Reworking a minibinder against an Aspergillus DUF7907 protein

A surface that mixes greasy and polar groups poses an awkward chemical problem. A binder must cover the nonpolar side chains while giving any polar group it buries a partner to replace the water it displaces. The site on this DUF7907 domain-containing protein from Aspergillus was such a surface, with strands and loops that set aromatic and aliphatic residues among serines and glutamines. All structures and binding effects described here were computed, and only experiments could confirm them.

The target sequence: MFLSLASILLAAAPALSAPTTPYRYYLKSSTDLFLSSSMTFNGNTNYVLLTDKTLAQPLTLHASDGSITLDTSNVIGASSEAPVLLSNDKGLNDNYKLVVLGDQQSEDYTKGFSIDDDSGALSLDKEGFGGFVACTAAKGVKQVYWYSEGEGSGSLPVICDEVSFQRQWNLTATGSG

The starting binder, a three-helix design of 63 residues: SNPRLEQYLYILIANYPPDEAIERIRETIEKLKEYGVDPEIVRRAEEILEEYEREVAAARAAQ

Backbone model:
């Protein structure tokens, strides 16, 4: 009986036919702007932004750890890709903190993202995560922040809107998916 | 390519006090020159800096 179970396990090593999604796609916000980034230089903060579709950056969700990397090959001074990081040390206040690009080599990035296969909705499994907001900077530039649930009880700043994200396969599509 | 640089410069303006933003924009321009980017990109960054310097000077003179 036990020999049969051991044989079944060895013989049944699955041919992994699980879908791989090396595909890159876009994240479109609930305000119809797209996830993007500023430029990257050594030692400088690289900000995650919302932009119109002409500046939208393709990205990959990595199934292994739920990290997101943006294609930054078109950004001056940037590596070819960079991971998304929900920062803990900078923001508007203790509750609304910057979303930036981190560093893959030092593992300075956020894990636990997922996208619903059906709706394309982005979610994050992170303790204290209360959602994303987009806040208007100079000249209408939209910076992305995240709400960190905690001691603070600040209200949403007037210059900010709560946002959610959905996968969009290409920039010519008009739907979500 | 130019729009991403402009967005970055406007973020510096929004997130730092005027003198610090100006210094960071100048540092960015120097890195662009060292990187050897298209001179039109550098020229545009210098225009944004000069416009901002004029705005800061005007605001201070109105005090």
């Amino acid at each position: 009986m036990f020999l049969s179970l051991a044989s079944i396990l060895l013989a049944a090593a699955p041919a992994l036919s699980a879908p791989t999604t090396p595909y890159r796609y876009y994240l479109k916000s609930s305000t119809d702007l797209f996830l993007s980034s500023s430029m990257t230089f050594n030692g400088n903060t690289n900000y995650v932004l919302l932009t119109d579709k002409t500046l939208a950056q393709p990205l990959t969700l990595h199934a292994s750890d739920g990290s997101i990397t943006l294609d930054t090959s078109n950004v001056i001074g940037a590596s070819s890709e960079a991971p998304v990081l929900l920062s803990n040390d900078k923001g508007l206040n203790d509750n609304y903190k910057l979303v930036v690009l981190g560093d893959q080599q030092s593992e300075d990035y956020t894990k636990g993202f997922s996208i619903d296969d059906d709706s394309g909705a982005l979610s994050l499994d992170k303790e204290g995560f209360g959602g994303f907001v987009a806040c208007t900077a100079a000249k209408g530039v939209k910076q992305v922040y995240w709400y960190s649930e905690g001691e603070g009880s600040g209200s949403l700043p007037v210059i900010c809107d709560e946002v959610s994200f959905q996968r969009q396969w290409n920039l010519t599509a008009t739907g979500s998916g | 390519s130019n729009p991403r640089l402009e967005q970055y410069l406007y973020i510096l303006i929004a997130n730092y006090p005027p003198d610090e933003a100006i210094e960071r924009i100048r540092e960015t321009i120097e890195k662009l020159k060292e990187y050897g980017v298209d001179p039109e990109i550098v020229r545009r960054a210098e225009e944004i800096l000069e416009e901002y310097e004029r705005e800061v000077a005007a605001a201070r003179a109105a005090q």

In the starting model, the binder's first helix made most of the contacts, running from the target's Leu55 past Leu49 and Val141 to Tyr47. The second helix lay beside the target's Phe41 and Ile76. Each round made substitutions in the binder and compared the result with the baseline, the best design up to that point.

When aspartate in place of Gln7 and glutamate in place of Lys31 were introduced into the starting design, predicted binding declined sharply. The binder's Gln7 had rested against the target's Leu49 and Val141, and its Lys31 against the target's Phe41. The variant could not be placed reliably, so its contacts were unknown. Carboxylates are costly to strip of water, and putting them beside these nonpolar residues was a plausible cause.

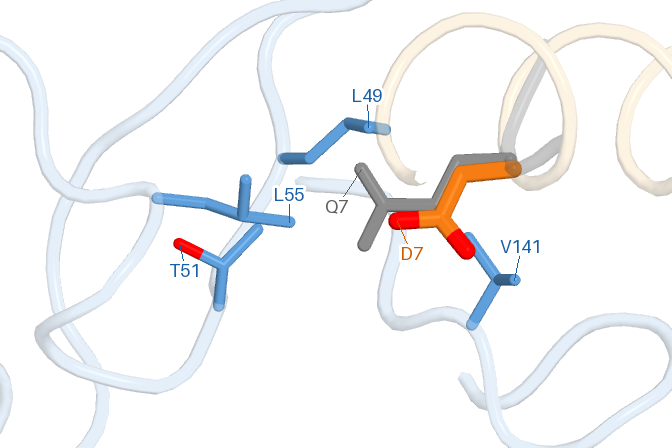
Aspartate in place of Gln7, overlaid on the baseline pose near target Leu49 and Val141, with the old side chain gray, the new one orange and target residues blue. Dashes in these pictures mark polar contacts in a single prediction; the text counts only contacts that most of the models share.

For the variant with glutamine in place of Arg4 and leucine in place of Tyr16, the predicted affinity declined. The binder's Arg4 had hydrogen-bonded to the target's Ser36, Gln57 and Leu55 backbone, while its Tyr16, in a loop, only grazed the target's Tyr47. No dependable binding arrangement emerged. Glutamine is shorter than arginine and has fewer hydrogen-bond donors, which made position 4 the likelier, though unproven, source of the loss.

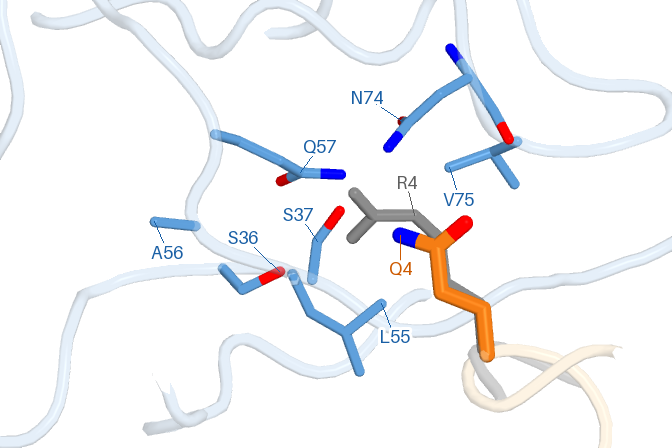
Glutamine in place of Arg4, with target Ser36, Leu55 and Gln57.

Methionine in place of Arg4, together with glutamate in place of Leu5, greatly weakened modelled binding, and the pose was again uncertain. Methionine can mimic arginine's flexible stem but cannot donate its hydrogen bonds. Glutamate brought a charge to where the binder's Leu5 had touched the target's Met39. Either change could have been costly.

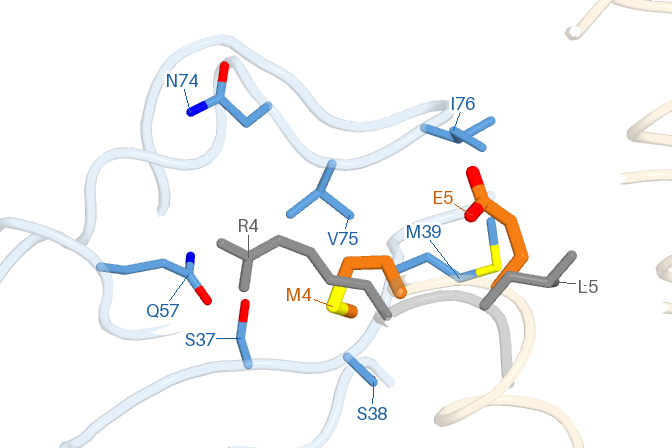
Methionine in place of Arg4 and glutamate in place of Leu5, overlaid on the baseline pose near target Met39 and Gln57.

The binder was next modified with glutamate in place of both Gln7 and Ile11, and its computed affinity fell steeply. These residues sat one turn apart on the first helix and shared the target's Leu49 and Val141, with Ile11 also reaching the target's Tyr47 and Gln143. The model gave no trustworthy complex. A largely hydrophobic patch probably offered the neighboring charges little compensation for burial.

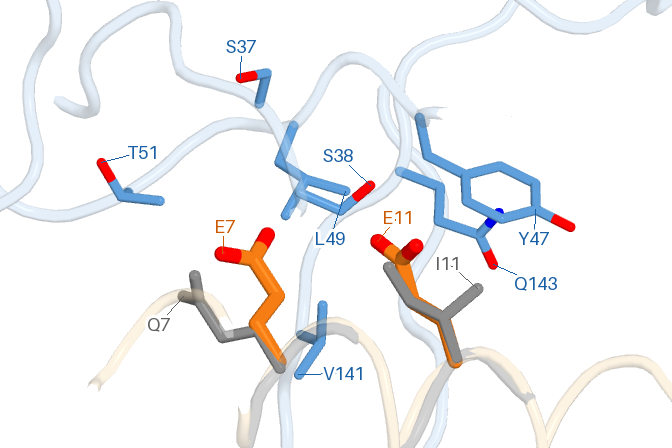
Glutamate in place of Ile11 and Gln7, overlaid on the baseline pose near target Tyr47, Leu49 and Val141.

The predicted consequence of arginine in place of both Asn15 and Lys31 was strengthened binding. At position 15 the binder traded a hydrogen bond to the target's Gln143 for contact with the target's Tyr47, and at position 31 it stayed against the target's Phe41. Arginine's long stem and flat, charged head suit aromatic rings, which may have helped at either site. Both substitutions entered the baseline.

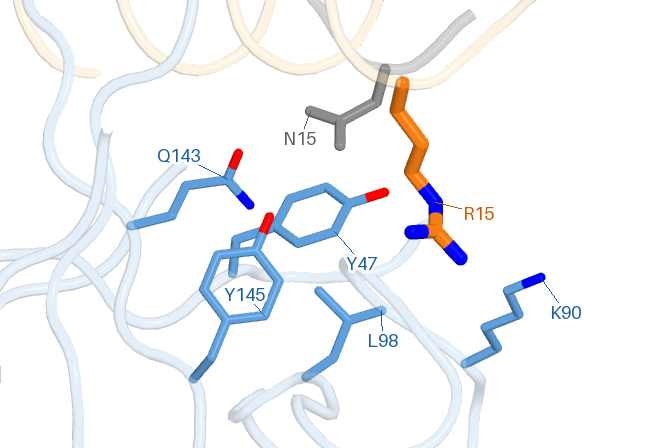
Arginine in place of Asn15, with target Tyr47, Leu98 and Gln143.

It seemed from the prediction that the variant with alanine in place of Pro3 and leucine in place of Tyr35 bound less strongly than the baseline. Alanine kept proline's contact with the target's Leu55. The binder's Tyr35, on the second helix, had spanned the target's Phe41, Ile76 and Gly77, whereas leucine reached only Phe41. The binder's Ile41 picked up a contact with the target's Ile76, apparently too little to make up the difference.

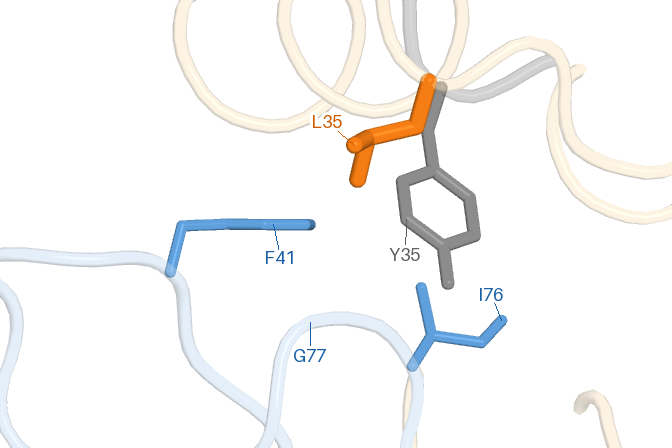
Leucine in place of Tyr35, with target Phe41, Ile76 and Gly77.

When leucine was introduced in place of both Gln7 and Tyr35, predicted binding declined. The binder's Leu7 met the target's Leu49 and Val141, just as glutamine had, while its Leu35 again missed the target's Ile76 and Gly77. The repeated loss pointed toward the missing tyrosine ring and left the worth of Leu7 unsettled.

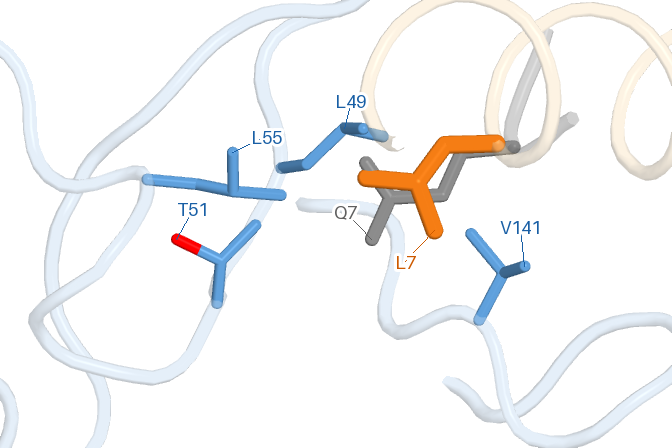
Leucine in place of Gln7, with target Leu49 and Val141.

For the variant with tyrosine in place of Arg4 and methionine in place of Tyr35, the computed affinity declined. The binder's Tyr4 kept a hydrogen bond to the target's Leu55 backbone and touched the target's Asn74 and Val75, but lost the bonds to Ser36, Gln57 and the Ser37 backbone. Its Met35 contacted only the target's Phe41, and its Ile11 lost the target's Leu49. New contacts from the binder's Asn2 and Ile41 to the target's Ile76 seemed not to offset these losses.

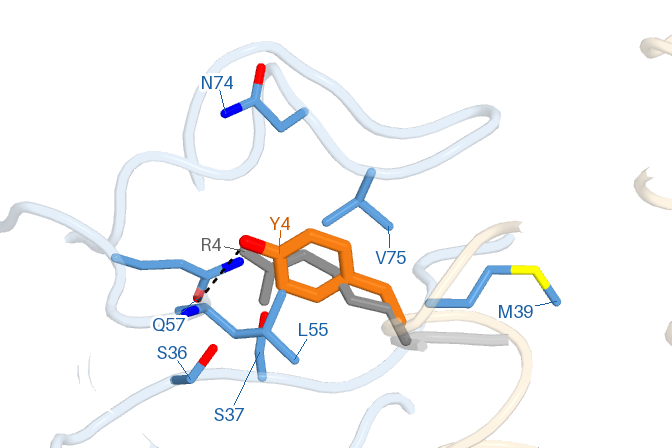
Tyrosine in place of Arg4, with target Ser36, Ser37, Leu55 and Gln57.

Valine in place of Gln7, combined with tyrosine in place of Val37, severely weakened predicted binding and left no credible pose. Valine is short and a poor helix former, so it may have served the target's Leu49 and Val141 badly. The binder's Val37, in a loop, had touched the target's Ile76, and a much larger ring there may have disturbed the fit.

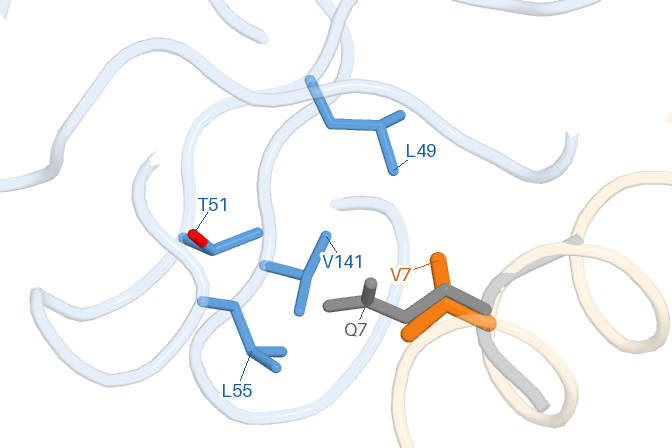
Valine in place of Gln7, with target Leu49 and Val141.

With tyrosine in place of Ile11 and methionine in place of Tyr35, the binder's modelled affinity fell a long way, and its position on the target was unresolved. Methionine at position 35 had already appeared in a variant that kept its pose. Suspicion therefore fell on the binder's Tyr11, perhaps too bulky for the space among the target's Tyr47, Leu49, Val141 and Gln143.

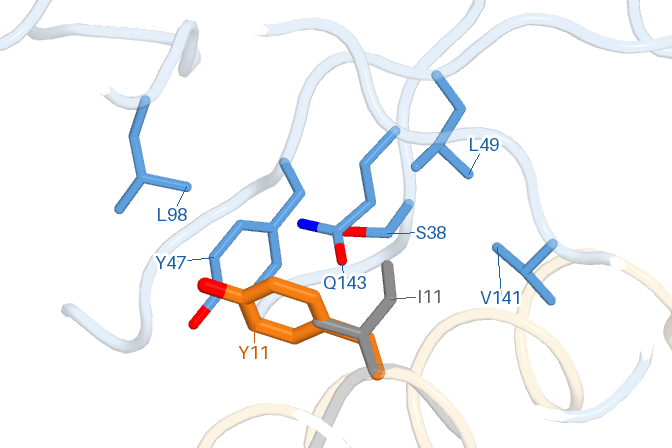
Tyrosine in place of Ile11, overlaid on the baseline pose near target Tyr47, Leu49 and Gln143.

The computed consequence of leucine in place of Gln7 and valine in place of Ile11 was stronger binding. The binder's Leu7 covered the target's Leu49 and Val141 and also reached Ser38, while the smaller Val11 kept only the target's Tyr47 and Gln143. The pair may have shared the patch more comfortably, with leucine sparing the cost of burying a polar amide. This also suggested that the earlier Leu7 variant had suffered from losing Tyr35. Both substitutions were carried forward.

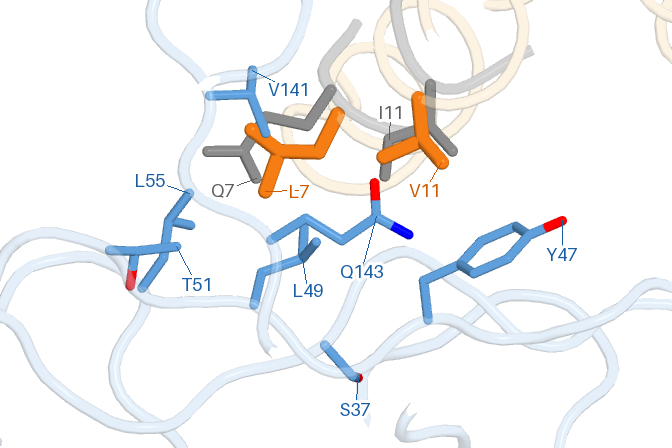
Valine in place of Ile11 and leucine in place of Gln7, with target Tyr47, Leu49, Val141 and Gln143.

The variant with leucine in place of Val37 and aspartate in place of Glu55 seemed, in the model, to bind about as strongly as the baseline. Leucine kept the contact with the target's Ile76. On the binder's third helix, the shorter aspartate lost the salt bridge that Glu55 had made to the target's Lys139. That bridge may have been worth little, or leucine may have offset its loss. Neither substitution was kept.

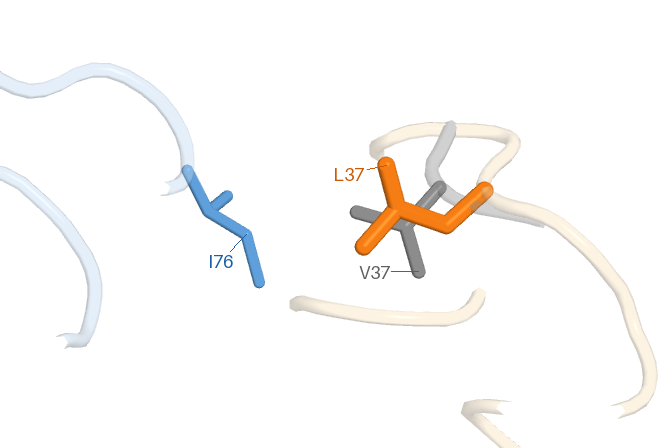
Leucine in place of Val37, with target Ile76.

When tyrosine in place of Arg4 and isoleucine in place of Leu32 were introduced, predicted binding declined markedly. The binder's Ile32 still touched the target's Phe41. Its Tyr4 gained contacts with the target's Met39 and Asn74 but again lacked the hydrogen bonds to Ser36 and Gln57. Farther along, the binder's Tyr10, Val11 and Ile13 lost the target's Val141, Gln143 and Ala138, respectively, suggesting that the first helix had shifted.

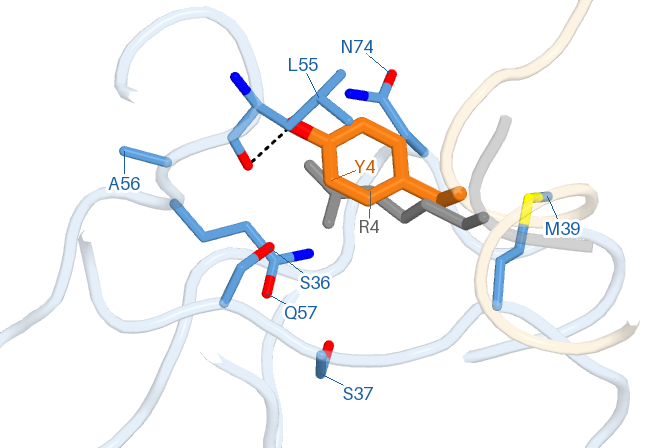
Tyrosine in place of Arg4, with target Ser36, Met39, Leu55 and Gln57.

For the variant with serine in place of Ala14 and phenylalanine in place of Tyr52, the predicted affinity improved. The binder's Ser14 kept alanine's contact with the target's Ala137 and added a hydrogen bond to the backbone of the target's Ala138. A small hydroxyl can satisfy a backbone group without demanding much room, making serine the likelier contributor. Position 52, on the third helix, had no consistent target contact before or after, so the contacts could not explain any effect it had. Both substitutions joined the baseline.

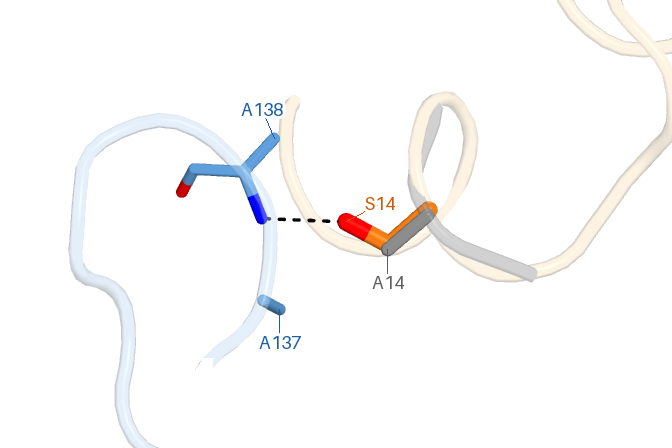
Serine in place of Ala14, with target Ala137 and Ala138.

Isoleucine in place of Arg4, along with tyrosine in place of Val37, drastically weakened computed binding. Of arginine's extensive network, isoleucine retained only a contact with the target's Ser38. The binder's Tyr37 exchanged the target's Val75 for Phe41 and Ile76 and hydrogen-bonded to the Gly77 backbone. Meanwhile, the binder's Tyr35 lost the target's Ile76, and its Arg31 lost a hydrogen bond to the target's Asn44. The new ring's gains may have come at their expense.

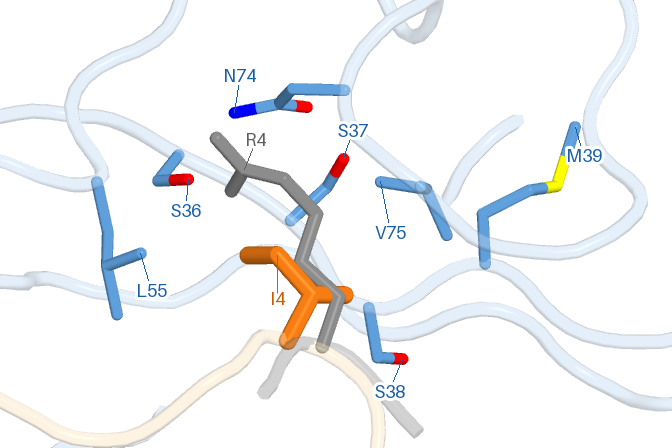
Isoleucine in place of Arg4, with target Ser36, Ser38, Met39 and Leu55.

The binder was then modified with methionine in place of Arg31 and lysine in place of Leu32, and its predicted affinity fell. Both residues still met the target's Phe41, but methionine could not hydrogen-bond to the target's Asn44, and lysine gave up the target's Val75 while bonding to Thr40. The binder's Arg4 also loosened its hold on the target's Met39 and Leu55, and its Tyr8 left the target's Thr40. The new hydrogen bonds apparently did not repay these disturbances.

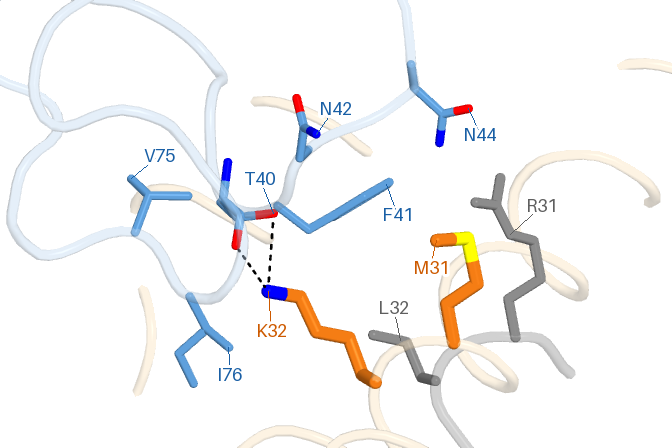
Methionine in place of Arg31 and lysine in place of Leu32, with target Thr40, Phe41, Asn44 and Val75.

The modelled consequence of phenylalanine in place of Val11 and asparagine in place of Arg15 was much weaker binding, with no reliable pose. The binder's Val11 had sat against the target's Tyr47 and Gln143, and its Arg15 against the target's Tyr47 and Leu98. Asparagine had been compatible with a pose in the starting design, so crowding by a ring at position 11 was again the likelier explanation.

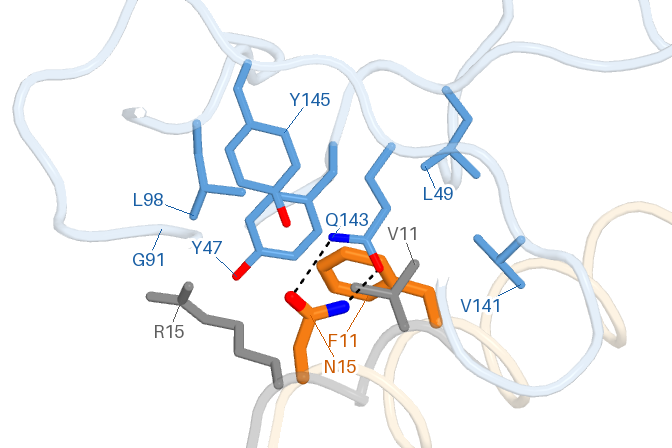
Phenylalanine in place of Val11 and asparagine in place of Arg15, with target Tyr47, Leu98 and Gln143.

The best design overall thus carried Leu7, Val11, Ser14, Arg15, Arg31 and Phe52. It was predicted to bind far better than the starting design, through a confidently modelled interface.

The final sequence: SNPRLELYLYVLISRYPPDEAIERIRETIERLKEYGVDPEIVRRAEEILEEFEREVAAARAAQ

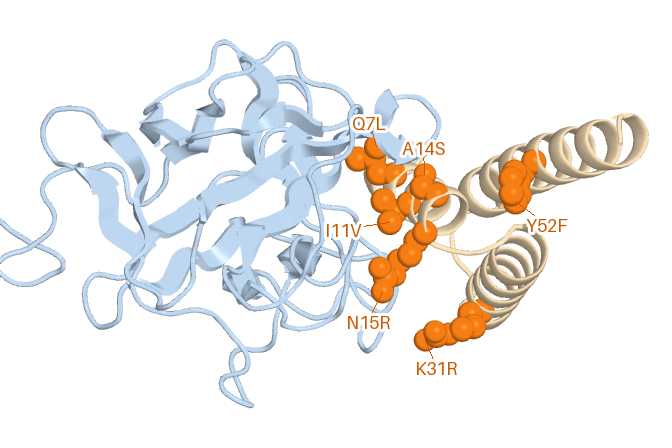
The final complex, with the target pale blue, the binder pale orange and the side chains that differ from the start as orange spheres.

Because substitutions came in pairs, the preferences at single positions remained inferences. On the binder's first helix, the predictions favored arginine at position 4, to hydrogen-bond with the target's Ser36, Gln57 and Leu55 backbone. They favored leucine at 7 over the target's Leu49 and Val141, a compact aliphatic residue at 11, serine at 14 for the target's Ala138 backbone, and arginine at 15 against the target's Tyr47 and Leu98. The binder's Tyr8 and Tyr10 also lined the interface but were never varied.

Around the target's Phe41, the predictions favored arginine at binder position 31 to reach the target's Asn44, leucine at 32, tyrosine at 35 to extend to the target's Ile76, and valine or leucine at 37. They argued against acidic residues beside the hydrophobic patches, aromatic rings at binder positions 11 and 37, and giving up Arg4 or Tyr35 for any of the alternatives tried.